# Fitting an antibody to a DUF5629 protein

The surface we are looking at is a patch of strands and loops, where aromatic and aliphatic side chains lie among charges of both signs. It belongs to a DUF5629 domain-containing protein from Gammaproteobacteria, and our binder is an antibody Fv that covers it.

The target: MTTLATALESSDMLLIDGLHAFDFTFDANGLLIECMDGRDLKRWKFTAEQVAAAIGAGDEWRLNDDQGEHQLVCLSAVSSDDDDDDEDDYDDEAPDLEAPAER

The starting Fv: VH: QVQLVQSGAEVKKPGASVKVSCKASGYTFTTHIIHWVRQAPGQGLEWMGWIYPRSGDTNYAQKFQGRVTMTRDTSISTAYMELSRLRSDDTAVYYCARGPRLVPGNYLRYPRYWGQGTLVTVSS VL: DIQMTQSPSSLSASVGDRVTITCRASQSIDSFLNWYQQKPGKAPKLLIYAADTLQSGVPSRFSGSGSGTDFTLTISSLQPEDFATYYCQQGSELPLTFGQGTKVEIK

Predicted starting complex, target first:
């Protein structure tokens, strides 16, 4: 049976309520997710019990903290042996990340 | 647990090049930016640039443009920084450090987890 | 480039003292200000990011405040292991830039 805990172990990318996590940590103490919402830092903490109670299938999960329900999308970068010049879906919309063009 | 392990100390003559390695473990190497920062003896911290290991894209501080090359080998989770045409004021400890994931909309930039440092001494 | 100026350059304090270090940016960096601790012979250690968010595992006696151009790191009750040099760093734009450092010495 697939659980959110299992999905998190294989995830390279996590979205919460439509925001991309620049970091997330899942351990025995729970789940911490960090995103930028515009120029504001947003952080969500979920207990291990709250993670265990999450409902979902495949990539999409519903999860509650003390403030309410959140939607999580768990994504995996499945191949590192491809030519990375194709870029993943995330890089083509963020020119201000200041990754240099190759000469 | 995130760990960055750097190559050992080096002694070089002026005009030579040095290549420092940084082996990452405890996370998916391709998803996070690697910063390079140096510190001359008794001095503060100086950012040299970054590399995004998935694409190999780099951003170099203007001071080092033309002398620094940052590369990686994703098959062994290792980043490299090469500095050419060395001079005595390049004597410093060189650090690699893992930054955040490269995601849309992230304006927060910080070296979070650091390697142990590599002393490069440039003397005649 | 955004210039970061720390004050003071050094200080001496007793165990138990409240210590305050300030950092000023040459232009607004919103809240994209980080604080690091560095002990002799060691790599820098992230203490605080985004001006006021404490990095995991950092003791709660450390705190940060500020936005825009003026920022403060506070150690509420100085401990012997807090002897170190402290650096601020802006992450608002490239190149990343650091303050010159504040050396904290225990009396």
């Amino acid at each position: 049976m697939t659980t959110l805990a299992t999905a998190l172990e294989s995830s390279d990318m996590l979205l919460i309520d439509g925001l991309h996590a620049f970091d997330f940590t899942f351990d025995a103490n729970g789940l911490l997710i960090e995103c930028m919402d515009g120029r504001d830092l947003k952080r969500w903490k979920f207990t291990a019990e709250q993670v265990a109670a999450a409902i979902g299938a495949g990539d999409e999960w519903r999860l509650n903290d003390d403030q309410g329900e959140h939607q999580l999308v768990c994504l995996s970068a499945v191949s590192s042996d491809d030519d990375d010049d194709d870029e993943d879906d995330y890089d083509d919309e963020a020119p201000d990340l200041e990754a240099p063009a190759e000469r | 647990q995130v760990q960055l392990v750097q190559s050992g100390a080096e002694v070089k003559k002026p005009g030579a090049s040095v290549k420092v390695s940084c082996k990452a473990s405890g996370y998916t190497f391709t998803t996070h930016i690697i910063h390079w920062v140096r510190q001359a003896p008794g001095q503060g911290l100086e950012w040299m640039g970054w590399i995004y290991p998935r694409s190999g894209d780099t951003n170099y501080a203007q001071k080092f443009q033309g002398r620094v090359t940052m590369t990686r080998d994703t098959s062994i989770s290792t980043a490299y920084m090469e500095l050419s045409r060395l001079r005595s004021d390049d004597t410093a400890v060189y650090y690699c450090a893992r930054g955040p994931r490269l995601v849309p909309g992230n304006y927060l930039r910080y070296p979070r987890y650091w390697g142990q440092g590599t002393l490069v001494t440039v003397s005649s | 480039d955004i210039q970061m100026t720390q004050s003071p350059s050094s200080l001496s304090a007793s165990v138990g003292d409240r210590v305050t270090i300030t950092c000023r940016a040459s232009q607004s960096i919103d809240s994209f200000l980080n604080w690091y601790q560095q002990k002799p012979g060691k790599a820098p250690k992230l203490l605080i990011y985004a001006a006021d968010t404490l990095q995991s595992g950092v003791p709660s006696r450390f705190s940060g405040s500020g936005s825009g151009t003026d920022f403060t790191l506070t150690i509420s009750s100085l401990q012997p292991e807090d002897f170190a040099t402290y650096y601020c760093q802006q992450g608002s734009e490239l190149p990343l830039t650091f303050g010159q450092g504040t050396k904290v010495e225990i009396k």

Our structures are predicted, and every binding outcome is computed from them rather than measured. Numbering runs sequentially along each chain, not by an antibody scheme.

At the outset, heavy-chain CDR-H3 gathers around target Phe22, and its arginines pair with target Asp23 and Glu34. The light chain covers target Met36, Arg39, Leu41 and Arg43. We compare each round with the best design so far, the template.

## Round 1

With heavy-chain Val103 to Ser, heavy-chain Arg112 to His and light-chain Thr53 to Trp, the binder is predicted to bind far less tightly.

No reliable pose emerges, so we reason from the old contacts. The valine touched target Met13, His20, Ala21 and Phe22, the arginine paired with target Asp23 and Glu34, and the threonine met target Leu41 and Arg43. Lost nonpolar surface, lost charge or added bulk could each be responsible. We keep the starting design.

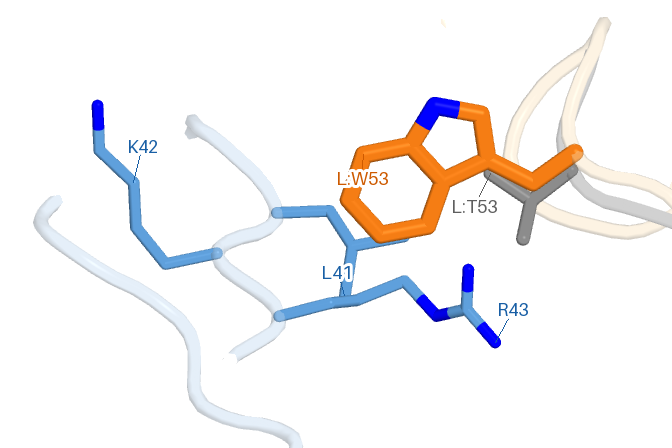
Light-chain Thr53 to Trp, laid onto the earlier pose, with the old side chain gray, the new one orange and target Leu41, Lys42 and Arg43 blue. Throughout, dashed lines are the polar contacts of just the one model drawn; the description keeps to bonds found in a majority of the models.

## Round 2

For heavy-chain Asn106 to Glu, heavy-chain Arg109 to Trp and light-chain Thr53 to Phe, the predicted call is better.

The pose shifts. Where the asparagine touched target Phe22, the glutamate lies against target Gly38 and Arg39, forming a salt bridge with that arginine. The phenylalanine offers target Leu41 and Arg43 a broader face, and neighbouring light-chain Leu54 gains a backbone hydrogen bond to target Arg43. Heavy-chain 109 has no steady contact before or after. We cannot divide the credit, and all three mutations enter the template.

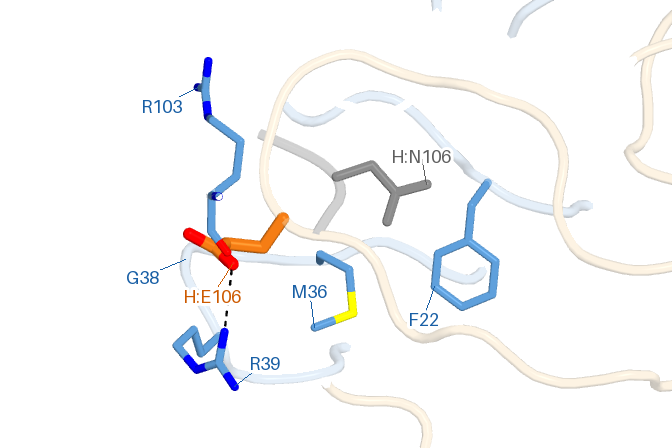
Heavy-chain Asn106 to Glu, with target Phe22, Met36, Gly38, Arg39 and Arg103.

## Round 3

The mutant combining light-chain Asp30 to Glu, Tyr49 to Asn and Ser92 to Asp is classed as neutral for predicted affinity.

The glutamate keeps the salt bridge to target Arg39. The tyrosine hydrogen-bonded to target Glu34 and Arg43 and rested against target Leu41, a cluster the shorter asparagine scarcely reaches. Meanwhile, the new aspartate replaces a hydrogen bond to target Arg39 with salt bridges to target Arg39 and Arg103. Gains and losses may cancel in this shifted pose. The template stands.

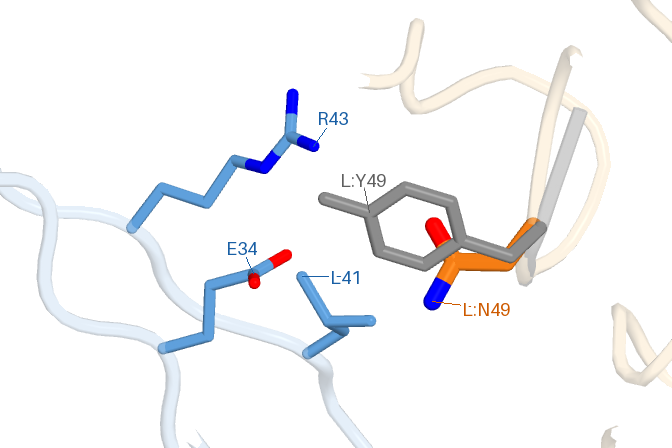
Light-chain Tyr49 to Asn, with target Glu34, Leu41 and Arg43.

## Round 4

A quick look at light-chain Ile29 to Glu: it seems to hurt predicted binding badly.

The isoleucine only grazed target Arg39, yet the mutant has no trustworthy pose. Contacts don't explain that. This position commonly points inward to anchor CDR-L1, so a buried charge may unsettle the loop. We keep isoleucine.

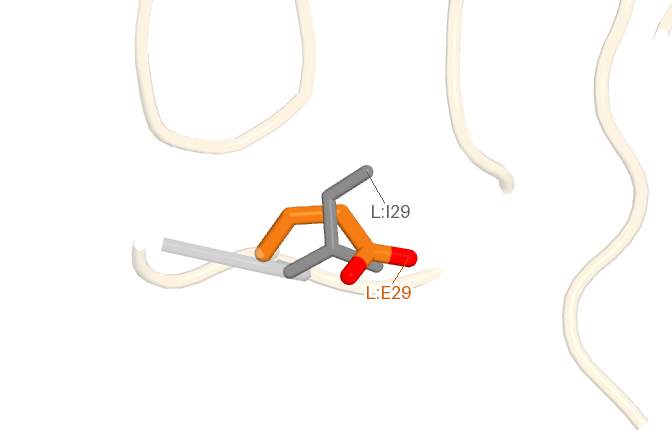
Light-chain Ile29 to Glu, laid onto the earlier pose, with no target residue near enough to draw.

## Round 5

For heavy-chain Arg101 to Thr, the model expects binding to fall sharply.

The arginine lay along target Asp12, Met13 and Phe22, hydrogen-bonding to the backbone of target Asp12, while its own backbone paired with that of target Phe22. With threonine, the complex cannot be placed confidently. A short, branched side chain probably cannot supply the same reach and hydrogen bonding. Arginine stays.

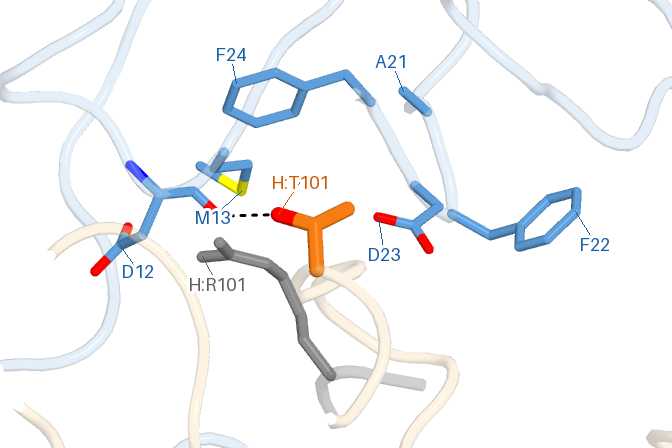
Heavy-chain Arg101 to Thr, with target Asp12, Met13, Ala21, Phe22, Asp23 and Phe24.

## Round 6

Engineered into the template, light-chain Tyr49 to Arg loosens predicted binding.

This framework position trades the tyrosine's contacts with target Glu34, Leu41 and Arg43 for salt bridges to target Asp23 and Glu34. But those acids already had partners. As the pose shifts, heavy-chain Arg98 loses target Asp23 and heavy-chain Arg112 loses target Glu34. The new charge seems to compete with the existing ones, and we leave it behind.

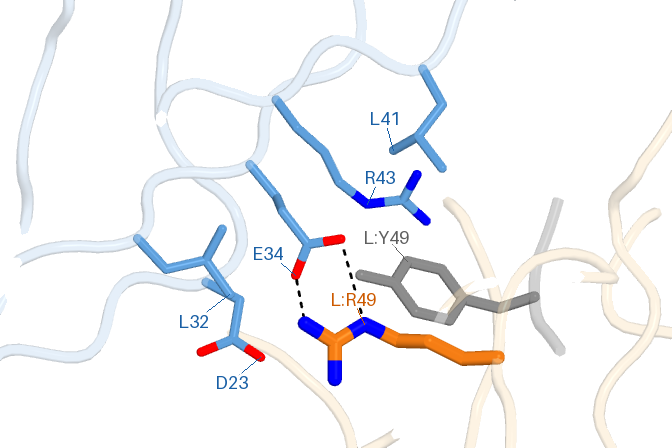
Light-chain Tyr49 to Arg, with target Asp23, Leu32, Glu34, Leu41 and Arg43.

## Round 7

With heavy-chain Tyr110 to Ile, the modelled binder appears to hold the target more tightly.

Both side chains touch target Phe22. The pose adjusts, though, bringing heavy-chain Trp109 against target Pro100 and light-chain Glu93 against target Arg103. Perhaps the smaller hydrophobic residue lets the loop settle more comfortably. Isoleucine joins the template.

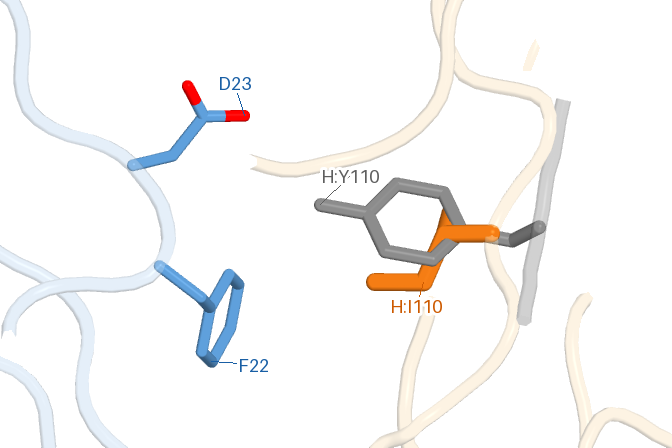
Heavy-chain Tyr110 to Ile, with target Phe22 and Asp23.

## Round 8

On light-chain Phe32 to Tyr, the computed call is worse.

Phenylalanine contacted target Met36 and Arg39, whereas tyrosine keeps only the methionine. The pose moves, the contacts just gained with target Pro100 and Arg103 disappear, and light-chain Ser92 loses its hydrogen bond to target Arg39. The added hydroxyl may simply not fit here, so we retain phenylalanine.

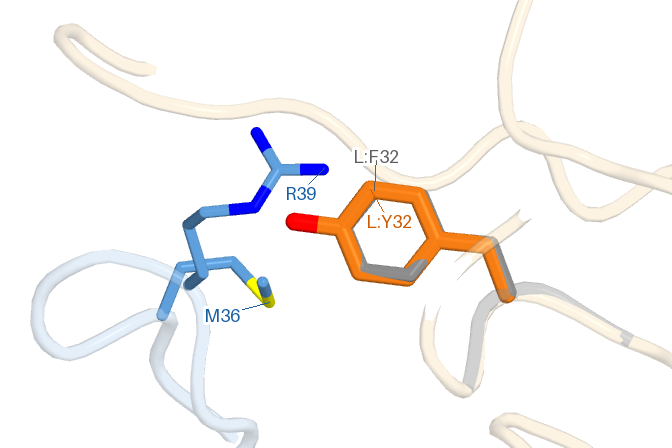
Light-chain Phe32 to Tyr, with the old binder laid onto the new pose beside target Met36 and Arg39.

## Round 9

The heavy-chain Thr31 to Ile mutant is classed as enhancing predicted affinity.

Threonine touched target Asp12. Isoleucine keeps that contact and also reaches target Ala77, plausibly because it retains the branching while replacing the hydroxyl with a longer nonpolar arm. Heavy-chain Arg101 also moves its hydrogen bond from the backbone of target Asp12 to that of target Ala21. Although heavy-chain Val103 lets go of target Met13, this becomes our template.

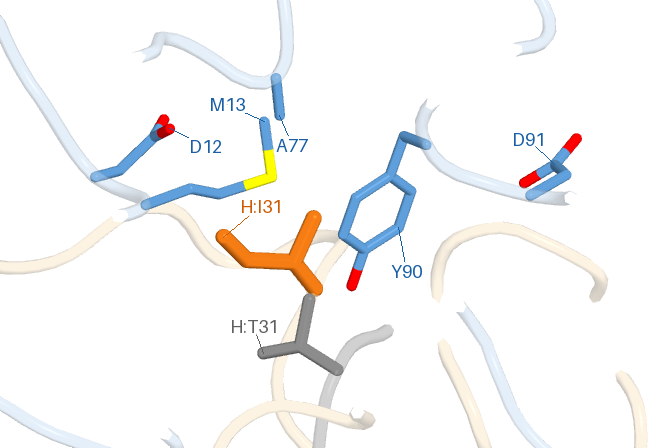
Heavy-chain Thr31 to Ile, with target Asp12, Met13, Ala77, Tyr90 and Asp91.

## Round 10

A first pass on heavy-chain Tyr113 to Phe suggests that it hurts predicted binding.

Neither residue touches the target steadily, so direct contacts offer no explanation. Heavy-chain Arg101 switches back from target Ala21 to Asp12, hinting that the hydroxyl influences how CDR-H3 sits. We keep tyrosine.

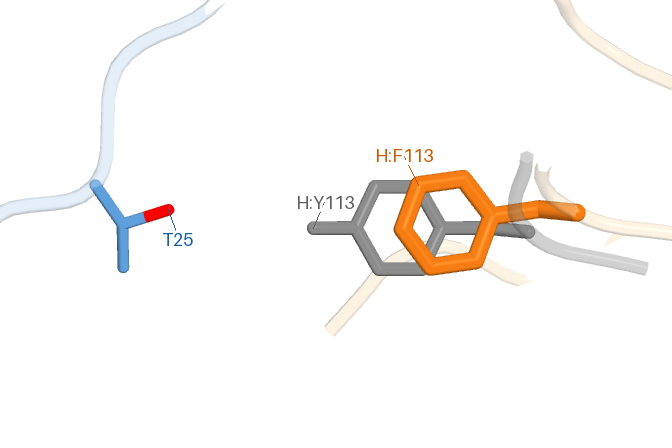
Heavy-chain Tyr113 to Phe, with target Thr25.

## Round 11

For heavy-chain Arg54 to His, the model expects binding to hold.

A salt bridge to target Asp91 gives way to a contact with target Ala94. Both lie in the target's acid-rich tail, where an exposed ion pair may be worth little. The template is unchanged.

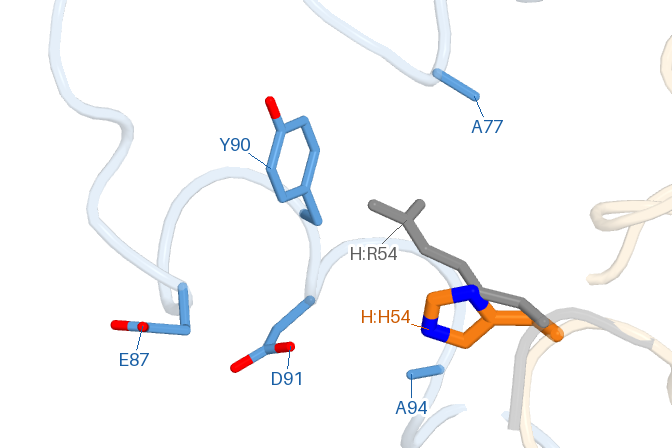
Heavy-chain Arg54 to His, with target Ala77, Glu87, Tyr90, Asp91 and Ala94.

## Round 12

Built into the template together, heavy-chain Glu106 to Phe, heavy-chain Trp109 to Thr and light-chain Glu93 to Ala weaken predicted binding.

The phenylalanine finds target Met36 but gives up target Gly38 and the salt bridge to target Arg39. The other two positions had no steady contact, and the new threonine only brushes target Pro100. The lost charge pair is a plausible cause, although the pose shifts and no mutation is isolated. We adopt none of them.

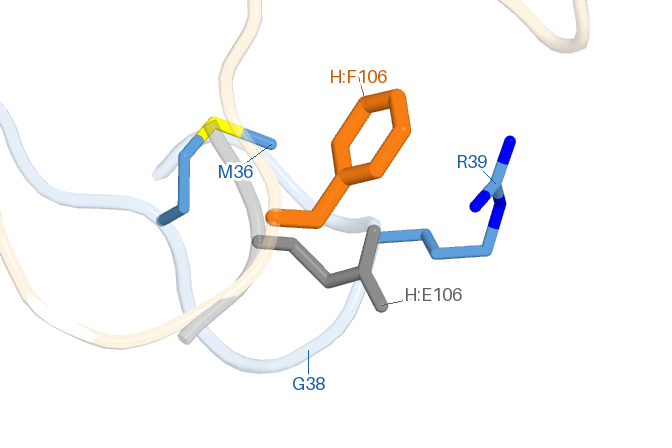
Heavy-chain Glu106 to Phe, with target Met36, Gly38 and Arg39.

## Round 13

With light-chain Leu94 to Glu, the binder is predicted to bind about as tightly.

Leucine had no steady partner, and glutamate merely skims target Ala101. This position seems too peripheral for the charge to matter, and the template keeps leucine.

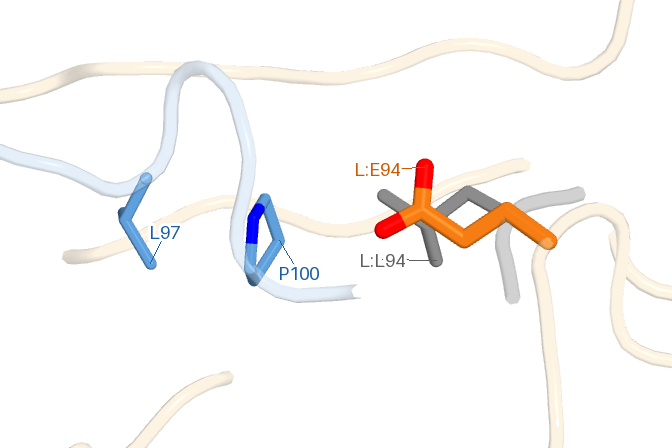
Light-chain Leu94 to Glu, with target Leu97 and Pro100.

## Round 14

For heavy-chain Val103 to Ile, the predicted call is no real difference.

Both branched residues rest against target His20 and Phe22, so the extra carbon appears tolerated without finding a new partner. Elsewhere, contacts with target Asp91 and Leu97 drop away at no clear cost. Valine stays.

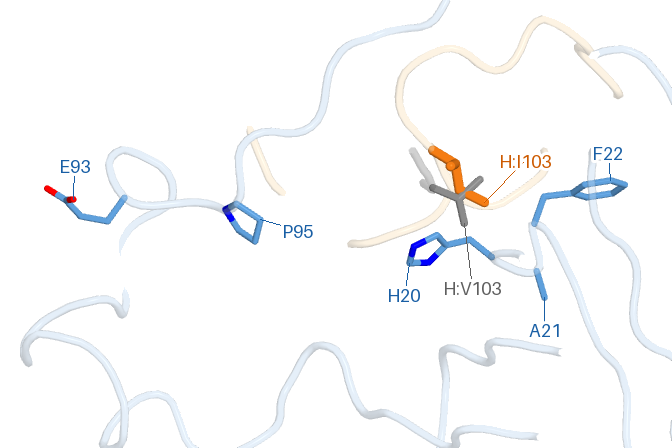
Heavy-chain Val103 to Ile, with target His20, Ala21, Phe22, Glu93 and Pro95.

## Round 15

The light-chain Tyr49 to Lys mutant is classed as strongly reducing predicted affinity.

Lysine keeps contact with target Leu41 and forms salt bridges to target Asp23 and Glu34, but the tyrosine's hydrogen bond to target Arg43 is gone. As in round 6, the pose shifts and heavy-chain Arg98 and Arg112 lose their bridges to target Asp23 and Glu34, respectively. Again we infer competition for acids already served, and we keep tyrosine.

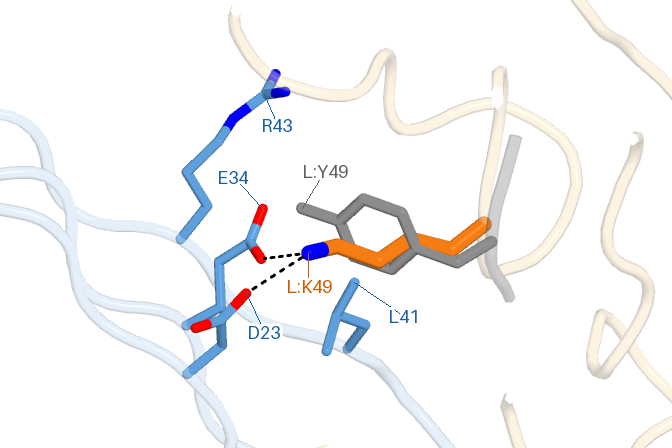
Light-chain Tyr49 to Lys, with target Asp23, Glu34, Leu41 and Arg43.

## Round 16

Take a quick pass over heavy-chain Ile31 to Phe, heavy-chain Ile33 to Thr and light-chain Ser92 to Tyr: together they seem to hurt predicted binding.

In a shifted pose, the phenylalanine lies against target Ser10, Ser11 and Asp12 and misses target Ala77, while heavy-chain Thr28 loses target Asp12. Heavy-chain 33 remains without a steady contact. The tyrosine, replacing a serine that grazed target Arg39, makes a backbone hydrogen bond to target Arg103. The phenylalanine may be too bulky, but we cannot single it out. The template stands.

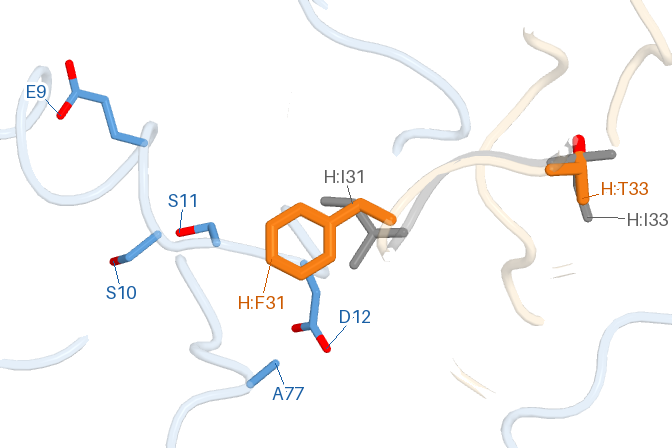
Heavy-chain Ile31 to Phe and Ile33 to Thr, with the old binder laid onto the new pose beside target Glu9, Ser10, Ser11, Asp12 and Ala77.

## Round 17

For heavy-chain Ile31 to Leu, the model expects binding to fall.

Leucine keeps target Asp12 but misses target Ala77, and heavy-chain Arg101 loses its hydrogen bond to the backbone of target Ala21. These side chains are isomers, so shape appears to matter beyond hydrophobicity. We retain isoleucine.

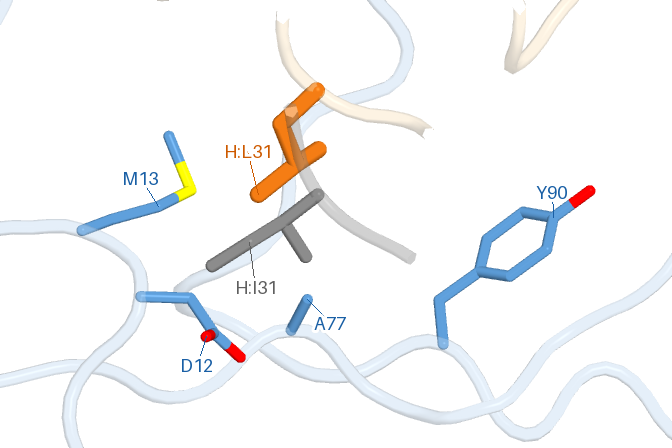
Heavy-chain Ile31 to Leu, with target Asp12, Met13, Ala77 and Tyr90.

## Round 18

Introduced into the template, heavy-chain Arg54 to Pro, light-chain Tyr49 to Pro and light-chain Phe53 to Met loosen predicted binding.

The heavy-chain proline gives up target Asp91. The light-chain proline loses target Glu34 and Leu41 and hardly reaches target Arg43. Methionine still covers target Leu41 and Arg43, adding a backbone hydrogen bond to the latter. The pose shifts, and either proline could be straining the backbone, but the cause is unresolved. None is carried forward.

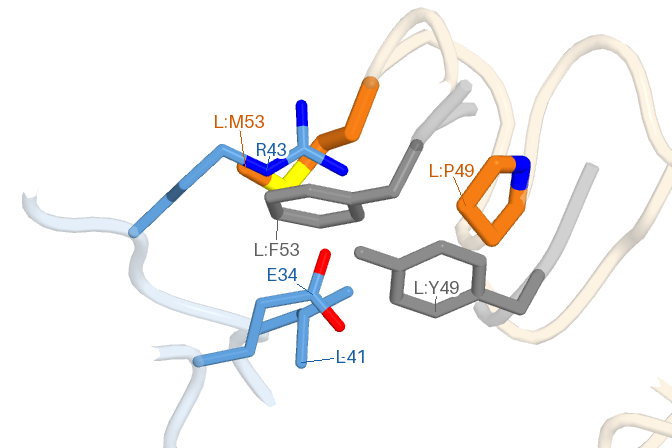
Light-chain Phe53 to Met and Tyr49 to Pro, with target Glu34, Leu41 and Arg43.

## What this target wants

Our best design is the template from round 9, with a confidently modelled interface and far better predicted binding than the start. It carries heavy-chain Thr31 to Ile, Asn106 to Glu, Arg109 to Trp and Tyr110 to Ile, plus light-chain Thr53 to Phe.

The final Fv: VH: QVQLVQSGAEVKKPGASVKVSCKASGYTFTIHIIHWVRQAPGQGLEWMGWIYPRSGDTNYAQKFQGRVTMTRDTSISTAYMELSRLRSDDTAVYYCARGPRLVPGEYLWIPRYWGQGTLVTVSS VL: DIQMTQSPSSLSASVGDRVTITCRASQSIDSFLNWYQQKPGKAPKLLIYAADFLQSGVPSRFSGSGSGTDFTLTISSLQPEDFATYYCQQGSELPLTFGQGTKVEIK

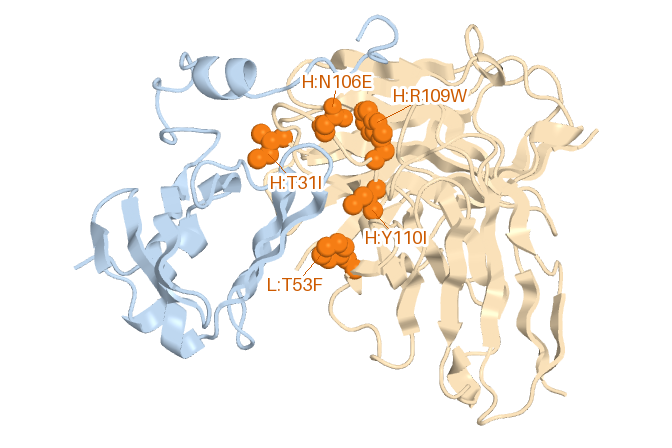
The final complex, with the target pale blue, the binder pale orange and the side chains changed from the start as orange spheres.

Around target Phe22, the predictions favor the long, hydrogen-bonding side chain of heavy-chain Arg101, with valine or isoleucine at heavy-chain 103. They prefer isoleucine to tyrosine at heavy-chain 110, though its contact with target Phe22 does not persist in the final model. Beside target Asp12 and Ala77, they favor isoleucine specifically at heavy-chain 31.

They also favor matched charges: heavy-chain Arg98 and Arg112 for target Asp23 and Glu34, and acids at light-chain 30 and heavy-chain 106 for target Arg39. Light-chain Phe32, Tyr49 and Phe53 supply aromatic cover across target Met36, Leu41 and Arg43, although the mutations at heavy-chain 106 and light-chain 53 were only ever tested alongside others.

Heavy-chain 54 and light-chain 94, facing the target's tail, show some latitude. What the predictions tell us to avoid is a competing positive charge at light-chain 49, a hydroxyl on the ring at light-chain 32, and casual changes to light-chain Ile29 or heavy-chain Tyr113, which seem to matter while making little or no contact with the target.